User: The target is a DNA-binding protein from Spirulina, possibly just one domain of it.

Target sequence: MWGLTGCGAIADRFTTGGQISHIEAQQAGQSIRLEGQVTQQAAFLEGGAYEVEDSSGRIWVLTTGELPAVGDRLTIQGEIVYEDIGIEGMGEVYIRELERQSR

Starting nanobody, numbered sequentially: QVQLVESGGGLVQAGGSLRLSCAASGFTISGFIMAWYRQAPGKEREWVAAINSDGSKTKYADSVKGRFTISRDNAKNTVYLQMNSLKPEDTAVYYCYVKIGREYWGQGTQVTVSA

Predicted starting complex, target first:
């Protein structure tokens, strides 16, 4: 698709913007590649979450690893997850991080 | 670390009102659903109210609908529960809640409603 660098043999180049706002709960289980900048983070006992923003919106990414710094620009490969709190209509879409690269 | 700290509980007569606050730290609430639960002595913890990330959708347990209002102030990183027309049956420890991969709970604030 894209990607011209040698890491993982991925050579991606794509126009910035527009991806985050199109992520929907019905896509849960699908893989996705996002590019954006870290705007906030929240540490857990193990791993944490960070928010990524592109030109269309923001989404939280959960990681089991170290958190990126606020301001980092990243390319993220992950899985779309829908998780509810057990109350109908009260769920969140987030990304489970599989891999990321700094830019 | 994610922390939730409730306040505003106390003793109030039936028919009265209280406003609970939940101050969050270690994250910004702006991206997450927030909720209130309560637990009366000898009972299971039960859901009371929930509010989505931007506040555009709220939901309530039937037992509190029309009497309680959940709200959020993302700039203050705080969630509120306005409790009106309180009844003795509302007596419980009230907990603030968020789920970010895993569940996080506050330590709770006691609400006691006397007849």
């Amino acid at each position: 698709m894209w990607g011209l660098t040698g890491c993982g043999a991925i050579a991606d180049r794509f126009t910035t913007g527009g991806q985050i706002s199109h992520i929907e709960a019905q896509q849960a289980g699908q893989s996705i590649r996002l590019e954006g900048q870290v705007t906030q983070q929240a540490a857990f006992l193990e791993g944490g979450a960070y928010e990524v923003e592109d030109s269309s919106g923001r989404i939280w990414v959960l990681t089991t690893g170290e958190l990126p710094a606020v301001g980092d620009r990243l390319t993220i490969q992950g899985e779309i997850v829908y998780e509810d709190i057990g109350i109908e209509g009260m769920g969140e879409v987030y990304i489970r991080e599989l891999e990321r690269q700094s830019r | 670390q994610v922390q939730l700290v409730e306040s505003g509980g106390g003793l109030v007569q039936a028919g009265g009102s209280l406003r609970l606050s939940c101050a969050a730290s270690g994250f910004t609430i702006s991206g997450f659903i927030m909720a209130w639960y309560r637990q009366a002595p000898g009972k299971e913890r039960e859901w009371v109210a929930a509010i989505n990330s931007d506040g555009s959708k709220t939901k309530y347990a039937d037992s509190v609908k029309g009497r309680f209002t959940i709200s959020r102030d993302n700039a203050k990183n705080t969630v509120y529960l306005q409790m009106n027309s309180l009844k003795p049956e509302d007596t419980a420890v009230y907990y603030c809640y968020v789920k970010i991969g895993r569940e996080y709970w506050g330590q709770g604030t006691q609400v006691t409603v006397s007849a």

All structures and binding effects discussed here are computed, not measured.

The first round is Y104V in the binder's CDR3, where the tyrosine rests against target F44. What happens?

Model: The mutation is predicted to be neutral. Valine has no steady contact, but binder R102 now meets target F44 and binder V2 meets target A42, which may compensate. The starting design stays.

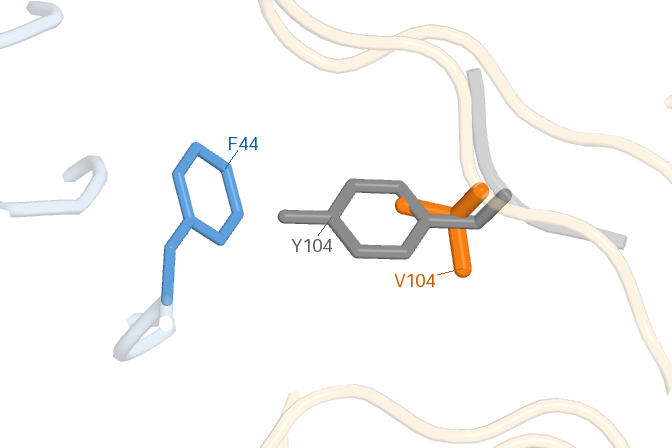
Y104V beside target F44, with the old side chain gray, the new one orange and target residues blue. Dashes in these pictures mark polar contacts in a single prediction; only those that persist from model to model count as bonds in the text.

User: Next come I33V in CDR1 and N52R in CDR2. The isoleucine lies against target I85, M90, G91 and E92, while the asparagine only grazes M90.

Model: The pair outperforms the start in silico, giving a new best design so far. Valine retains those contacts, and arginine lies against target M90 and forms a salt bridge with E92. Binder F32 also gains target Y94, and binder S53 gains target E92. The fit probably tightens, but this round cannot divide the credit.

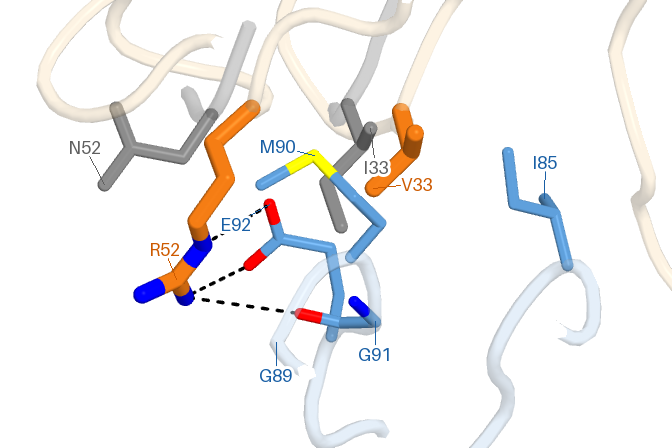
I33V and N52R with target I85 and G89 through E92.

User: What about G26V in CDR1, where glycine just brushes target A42 and A43?

Model: Predicted binding is essentially unchanged, so glycine stays. Valine only skims target A43, probably too peripheral a contact to matter.

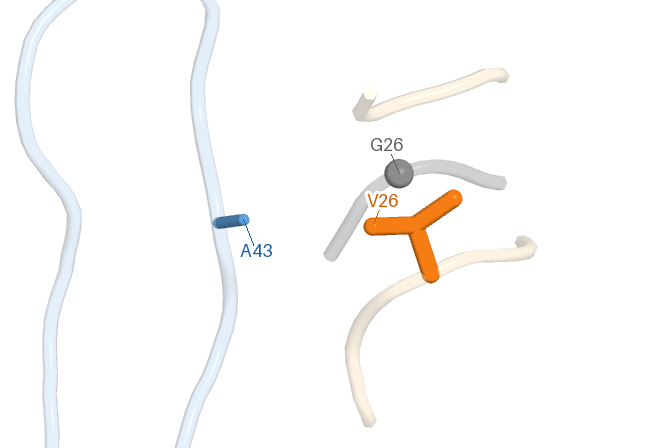
G26V near target A43.

User: Binder F32, in CDR1, sits against target W60 and Y94. How does F32M fare?

Model: It is predicted to impair binding and is dropped. Methionine keeps target W60 but loses Y94, and binder V2 leaves target F44. A flexible chain probably covers this aromatic patch less well than a flat ring.

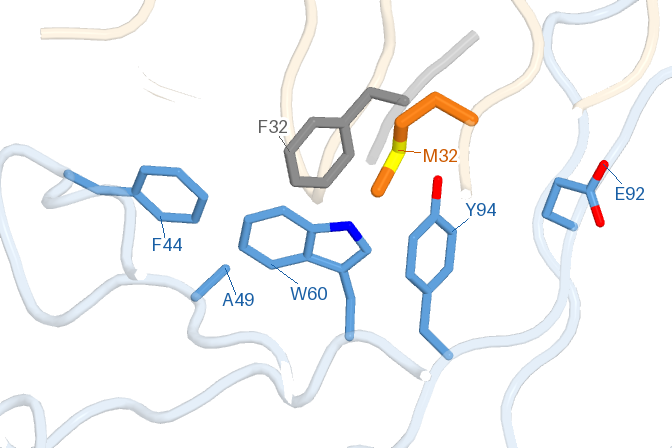
F32M with target F44, W60 and Y94.

User: R52L replaces the arginine that touches target M90 and pairs with E92. What follows?

Model: It performs about the same in silico, and arginine stays. Leucine still touches target M90 but cannot form the salt bridge. That charge pair thus seems dispensable here, perhaps because hydrophobic contact makes up for it.

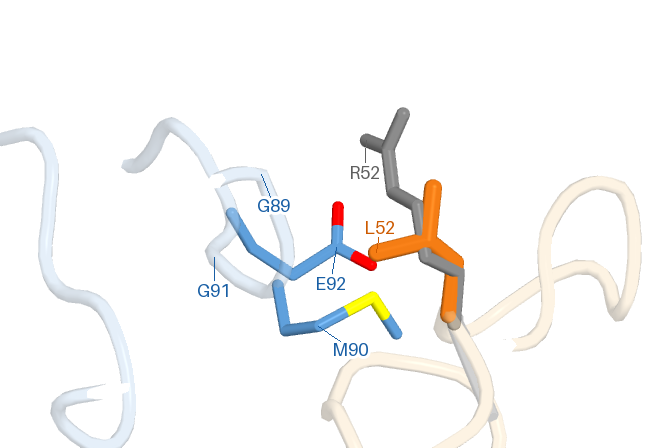
R52L with target M90, G91 and E92.

User: And K57D in CDR2, where lysine leans on target M90?

Model: The charge reversal is predicted to be neutral and is not kept. Aspartate also touches target M90, suggesting that charge matters little here.

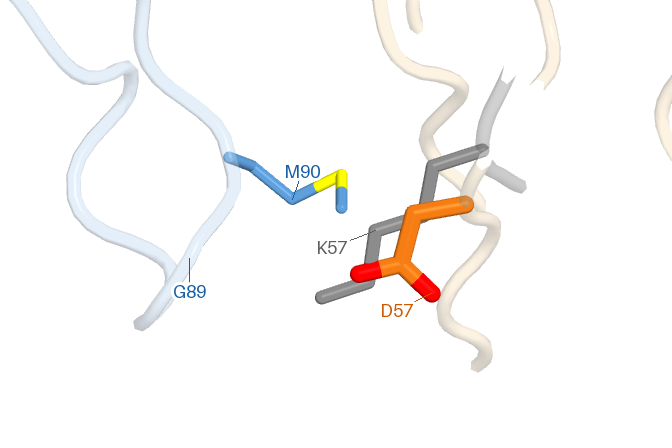
K57D beside target G89 and M90.

User: What does F32W do to the ring contacting target W60 and Y94?

Model: Predicted binding is stronger, and W32 joins V33 and R52 in the best design so far. Tryptophan holds both contacts, and its broader ring probably buries more of the aromatic patch.

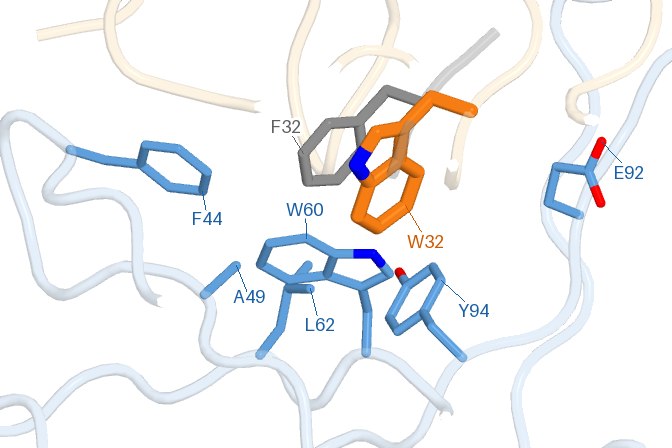
F32W among target W60, L62 and Y94.

User: In CDR2, S53 nestles against target E92 and hydrogen-bonds to it, including through the backbone. How about S53T?

Model: It underperforms in silico, so serine remains. Threonine touches target E92 without either hydrogen bond. Binder R52 also loses a hydrogen bond to the target G91 backbone, and binder W32 loses target Y94, though binder T28 trades packing for a hydrogen bond with target Q40. The added methyl probably disturbs a close polar fit.

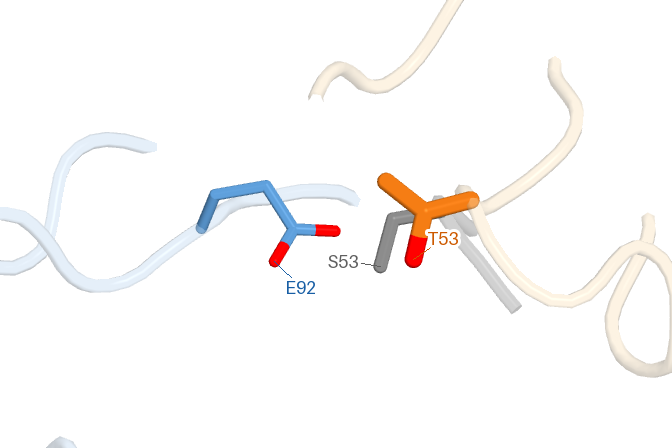
S53T beside target E92.

User: Now R52Y. Arginine contacts target M90, the G91 backbone and E92.

Model: Predicted binding is much weaker, and the mutation is discarded. Tyrosine retains only target M90, while binder S53 loses its packing and backbone hydrogen bond with target E92. Since leucine is tolerated without a salt bridge, the likelier problem is a rigid ring unsettling its neighbors.

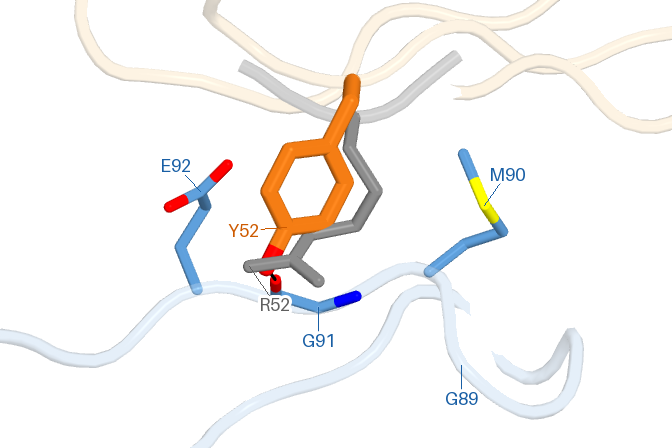
R52Y with target M90, G91 and E92.

User: Y97F and K99W come together in CDR3. The tyrosine touches target I85, and the lysine touches E83 and I85.

Model: Together they are predicted to be neutral, and neither is kept. Phenylalanine preserves the target I85 contact. Tryptophan lies against target E83 and hydrogen-bonds to it but gives up I85, and binder G101 loses its backbone hydrogen bond to target E83. Gains and losses may cancel.

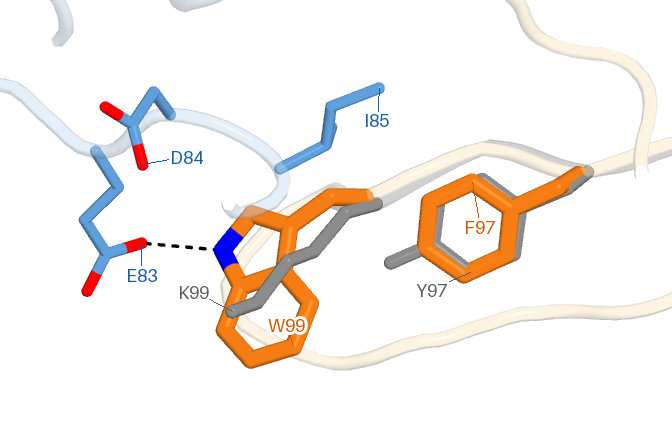
Y97F and K99W with target E83, D84 and I85.

User: Binder A50, in CDR2, lies against target M90. What is the effect of A50Y?

Model: It is predicted to be strongly deleterious, so alanine stays. Tyrosine touches target M90 and hydrogen-bonds to the G89 backbone, and binder Y37 and W47 gain contacts too. However, binder V33 and R52 both lose target M90, and R52 loses its bond to target G91. The large ring probably pushes this target loop out of place.

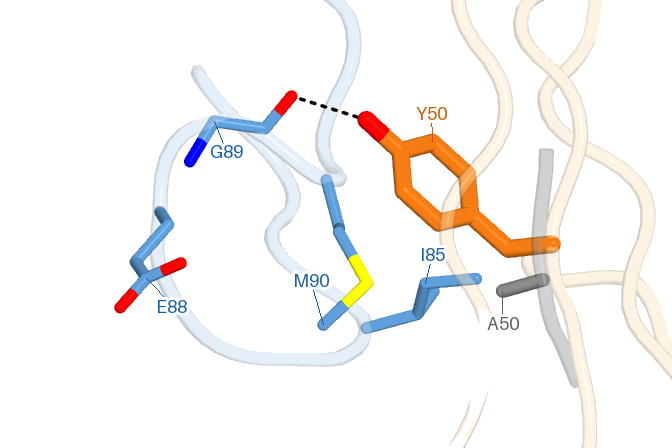
A50Y with target I85, G89 and M90.

User: V33I restores the starting residue, where valine touches target I85, M90, G91 and E92.

Model: Predicted binding is weaker, and valine is retained. Isoleucine meets the same residues, and binder R52 and K99 gain hydrogen bonds to the target backbone, but binder S53 no longer sits snugly against target E92. Valine therefore seems useful in its own right, possibly by leaving its neighbors room.

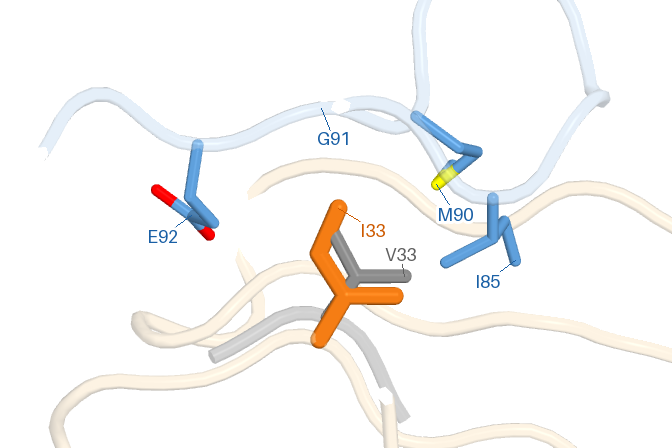
V33I with target I85, M90, G91 and E92.

User: What about R52Y with Y97L? Arginine engages target M90, G91 and E92, and Y97 rests on target I85.

Model: The pair underperforms badly in silico and is dropped. Y52 keeps only target M90, L97 hardly reaches target I85, and binder S53 loses packing with target E92, although binder K99 gains a bond to the target D84 backbone. R52Y alone already causes a large predicted loss, so the leucine's share is unclear.

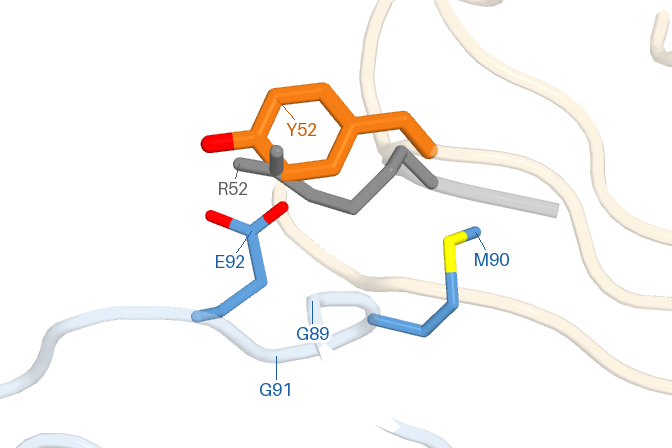
R52Y, one of the two mutations, with target G89 through E92.

User: Next are W32Y, at the contact with target W60 and Y94, and K99S, at the contact with target E83 and I85.

Model: They are predicted to impair binding greatly, and neither carries forward. Tyrosine keeps target W60 but loses Y94. Serine hydrogen-bonds to target E83 but loses the lysine's packing. Both smaller side chains probably leave surface uncovered, though neither can be blamed alone.

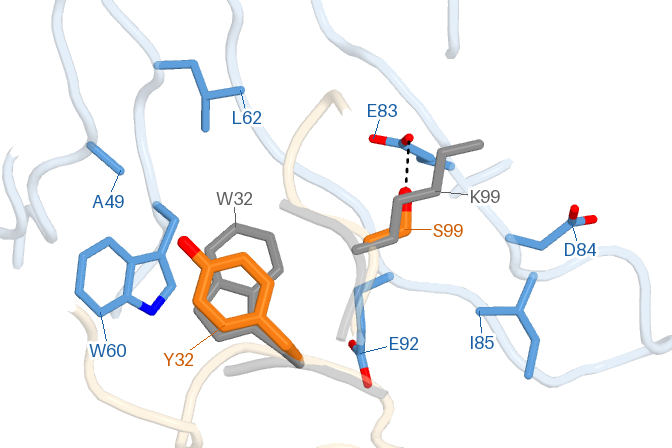
W32Y and K99S with target W60, L62, E83 and I85.

User: How does V33M fare in valine's spot against target I85, M90, G91 and E92?

Model: It is predicted to be deleterious, so valine stays. Methionine keeps those contacts and adds a backbone hydrogen bond with target E92, yet binder R52 loses its salt bridge and binder S53 its packing with that glutamate. Like isoleucine, it probably crowds the site.

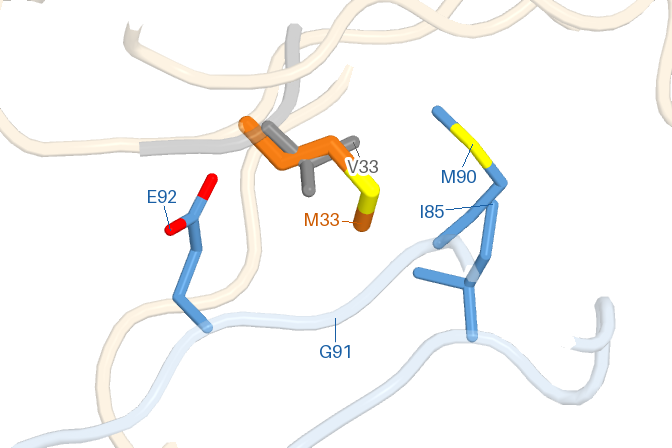
V33M with target I85, M90, G91 and E92.

User: K57Y puts a ring where lysine touches target M90. What happens?

Model: Predicted binding is about the same, and lysine remains. Tyrosine only grazes target M90, binder K59 loses that residue, and binder T28 loses target Q40. These contacts may contribute little.

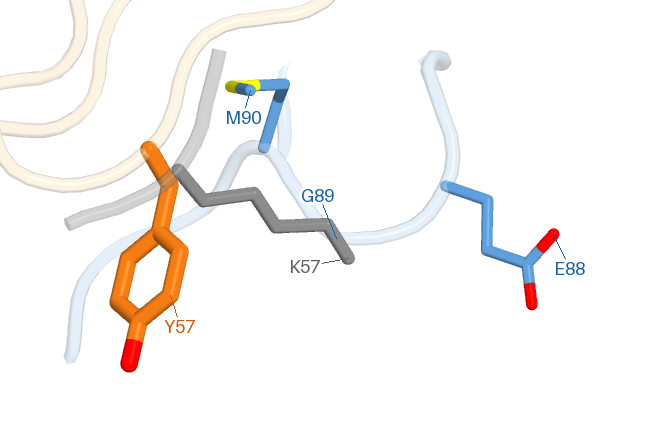
K57Y near target E88, G89 and M90.

User: And K57F, at the same contact between lysine and target M90?

Model: It roughly matches the best design so far in silico and is not adopted. Phenylalanine keeps the target M90 contact. With basic, acidic and aromatic residues all tolerated, this position is probably fairly exposed.

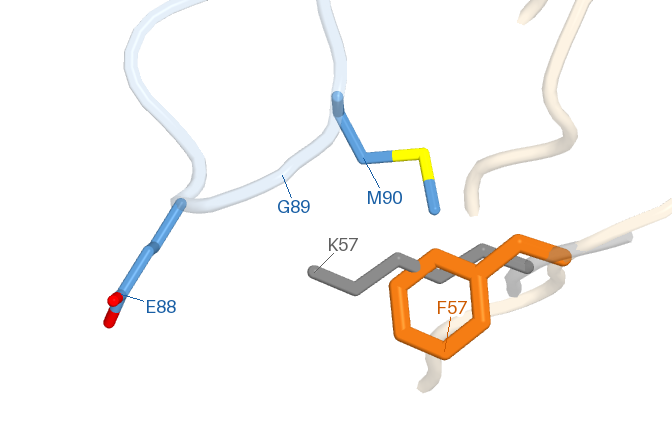
K57F near target E88, G89 and M90.

User: Binder F27, in CDR1, makes only glancing contact with target A42. What does F27M do?

Model: It is predicted to be neutral, and phenylalanine stays. Methionine is just as marginal against target A42, so there is probably little to gain or lose.

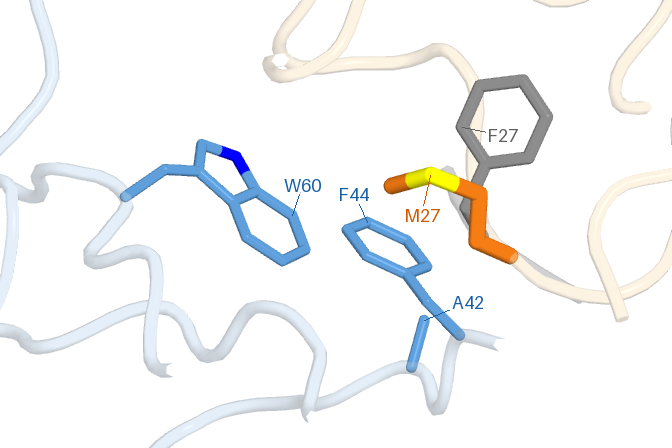
F27M near target A42, F44 and W60.

User: In CDR3, the backbone of G101 hydrogen-bonds to target E83. What about G101D?

Model: It is predicted to improve binding and is kept. Aspartate gives up that bond and rests against target F44, while binder K99 gains a salt bridge with target E83. Replacing a flexible glycine may steady the loop and position the lysine, though the contacts do not establish this.

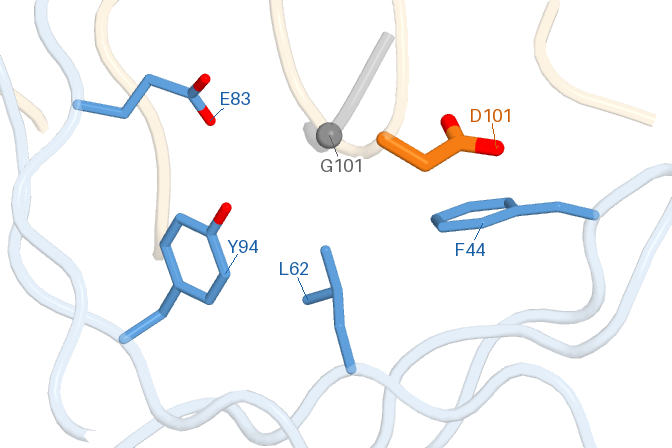
G101D with target F44, L62, E83 and Y94.

User: Which design is best overall?

Model: The one carrying F32W, I33V, N52R and G101D. Its predicted binding is much stronger than the start's, and its interface is modelled with confidence.

Final sequence: QVQLVESGGGLVQAGGSLRLSCAASGFTISGWVMAWYRQAPGKEREWVAAIRSDGSKTKYADSVKGRFTISRDNAKNTVYLQMNSLKPEDTAVYYCYVKIDREYWGQGTQVTVSA

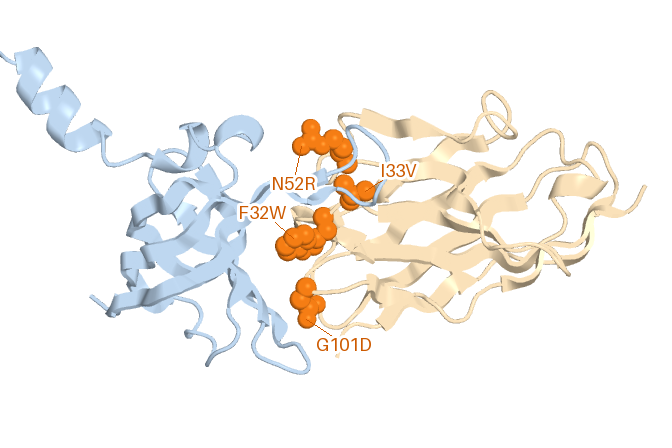
The final complex, with the target pale blue, the binder pale orange and side chains that differ from the start as orange spheres.

User: What does this target want from a binder?

Model: The predictions favor a broad aromatic at binder position 32, with tryptophan covering target W60, L62 and Y94. Around target M90 through E92, they favor a close fit: compact valine at binder 33, small alanine at 50, hydrogen-bonding serine at 53, and arginine at 52, where leucine also appears tolerated.

In CDR3, they favor aspartate at 101, joining binder I100 against target F44, alongside binder K99 paired with target E83. An aromatic at binder 97 maintains contact with target I85. Binder W47 meets target I87 and binder K59 pairs with target E88, but neither position is varied. Binder positions 26, 27, 57 and 104 seem permissive.

The predictions disfavor methionine at 32, larger residues at 33, tyrosine at 50 or 52, threonine at 53, and shrinking 32 and 99 together. Above all, avoid bulk that disturbs the fit around target M90 and E92, even when it adds a hydrogen bond.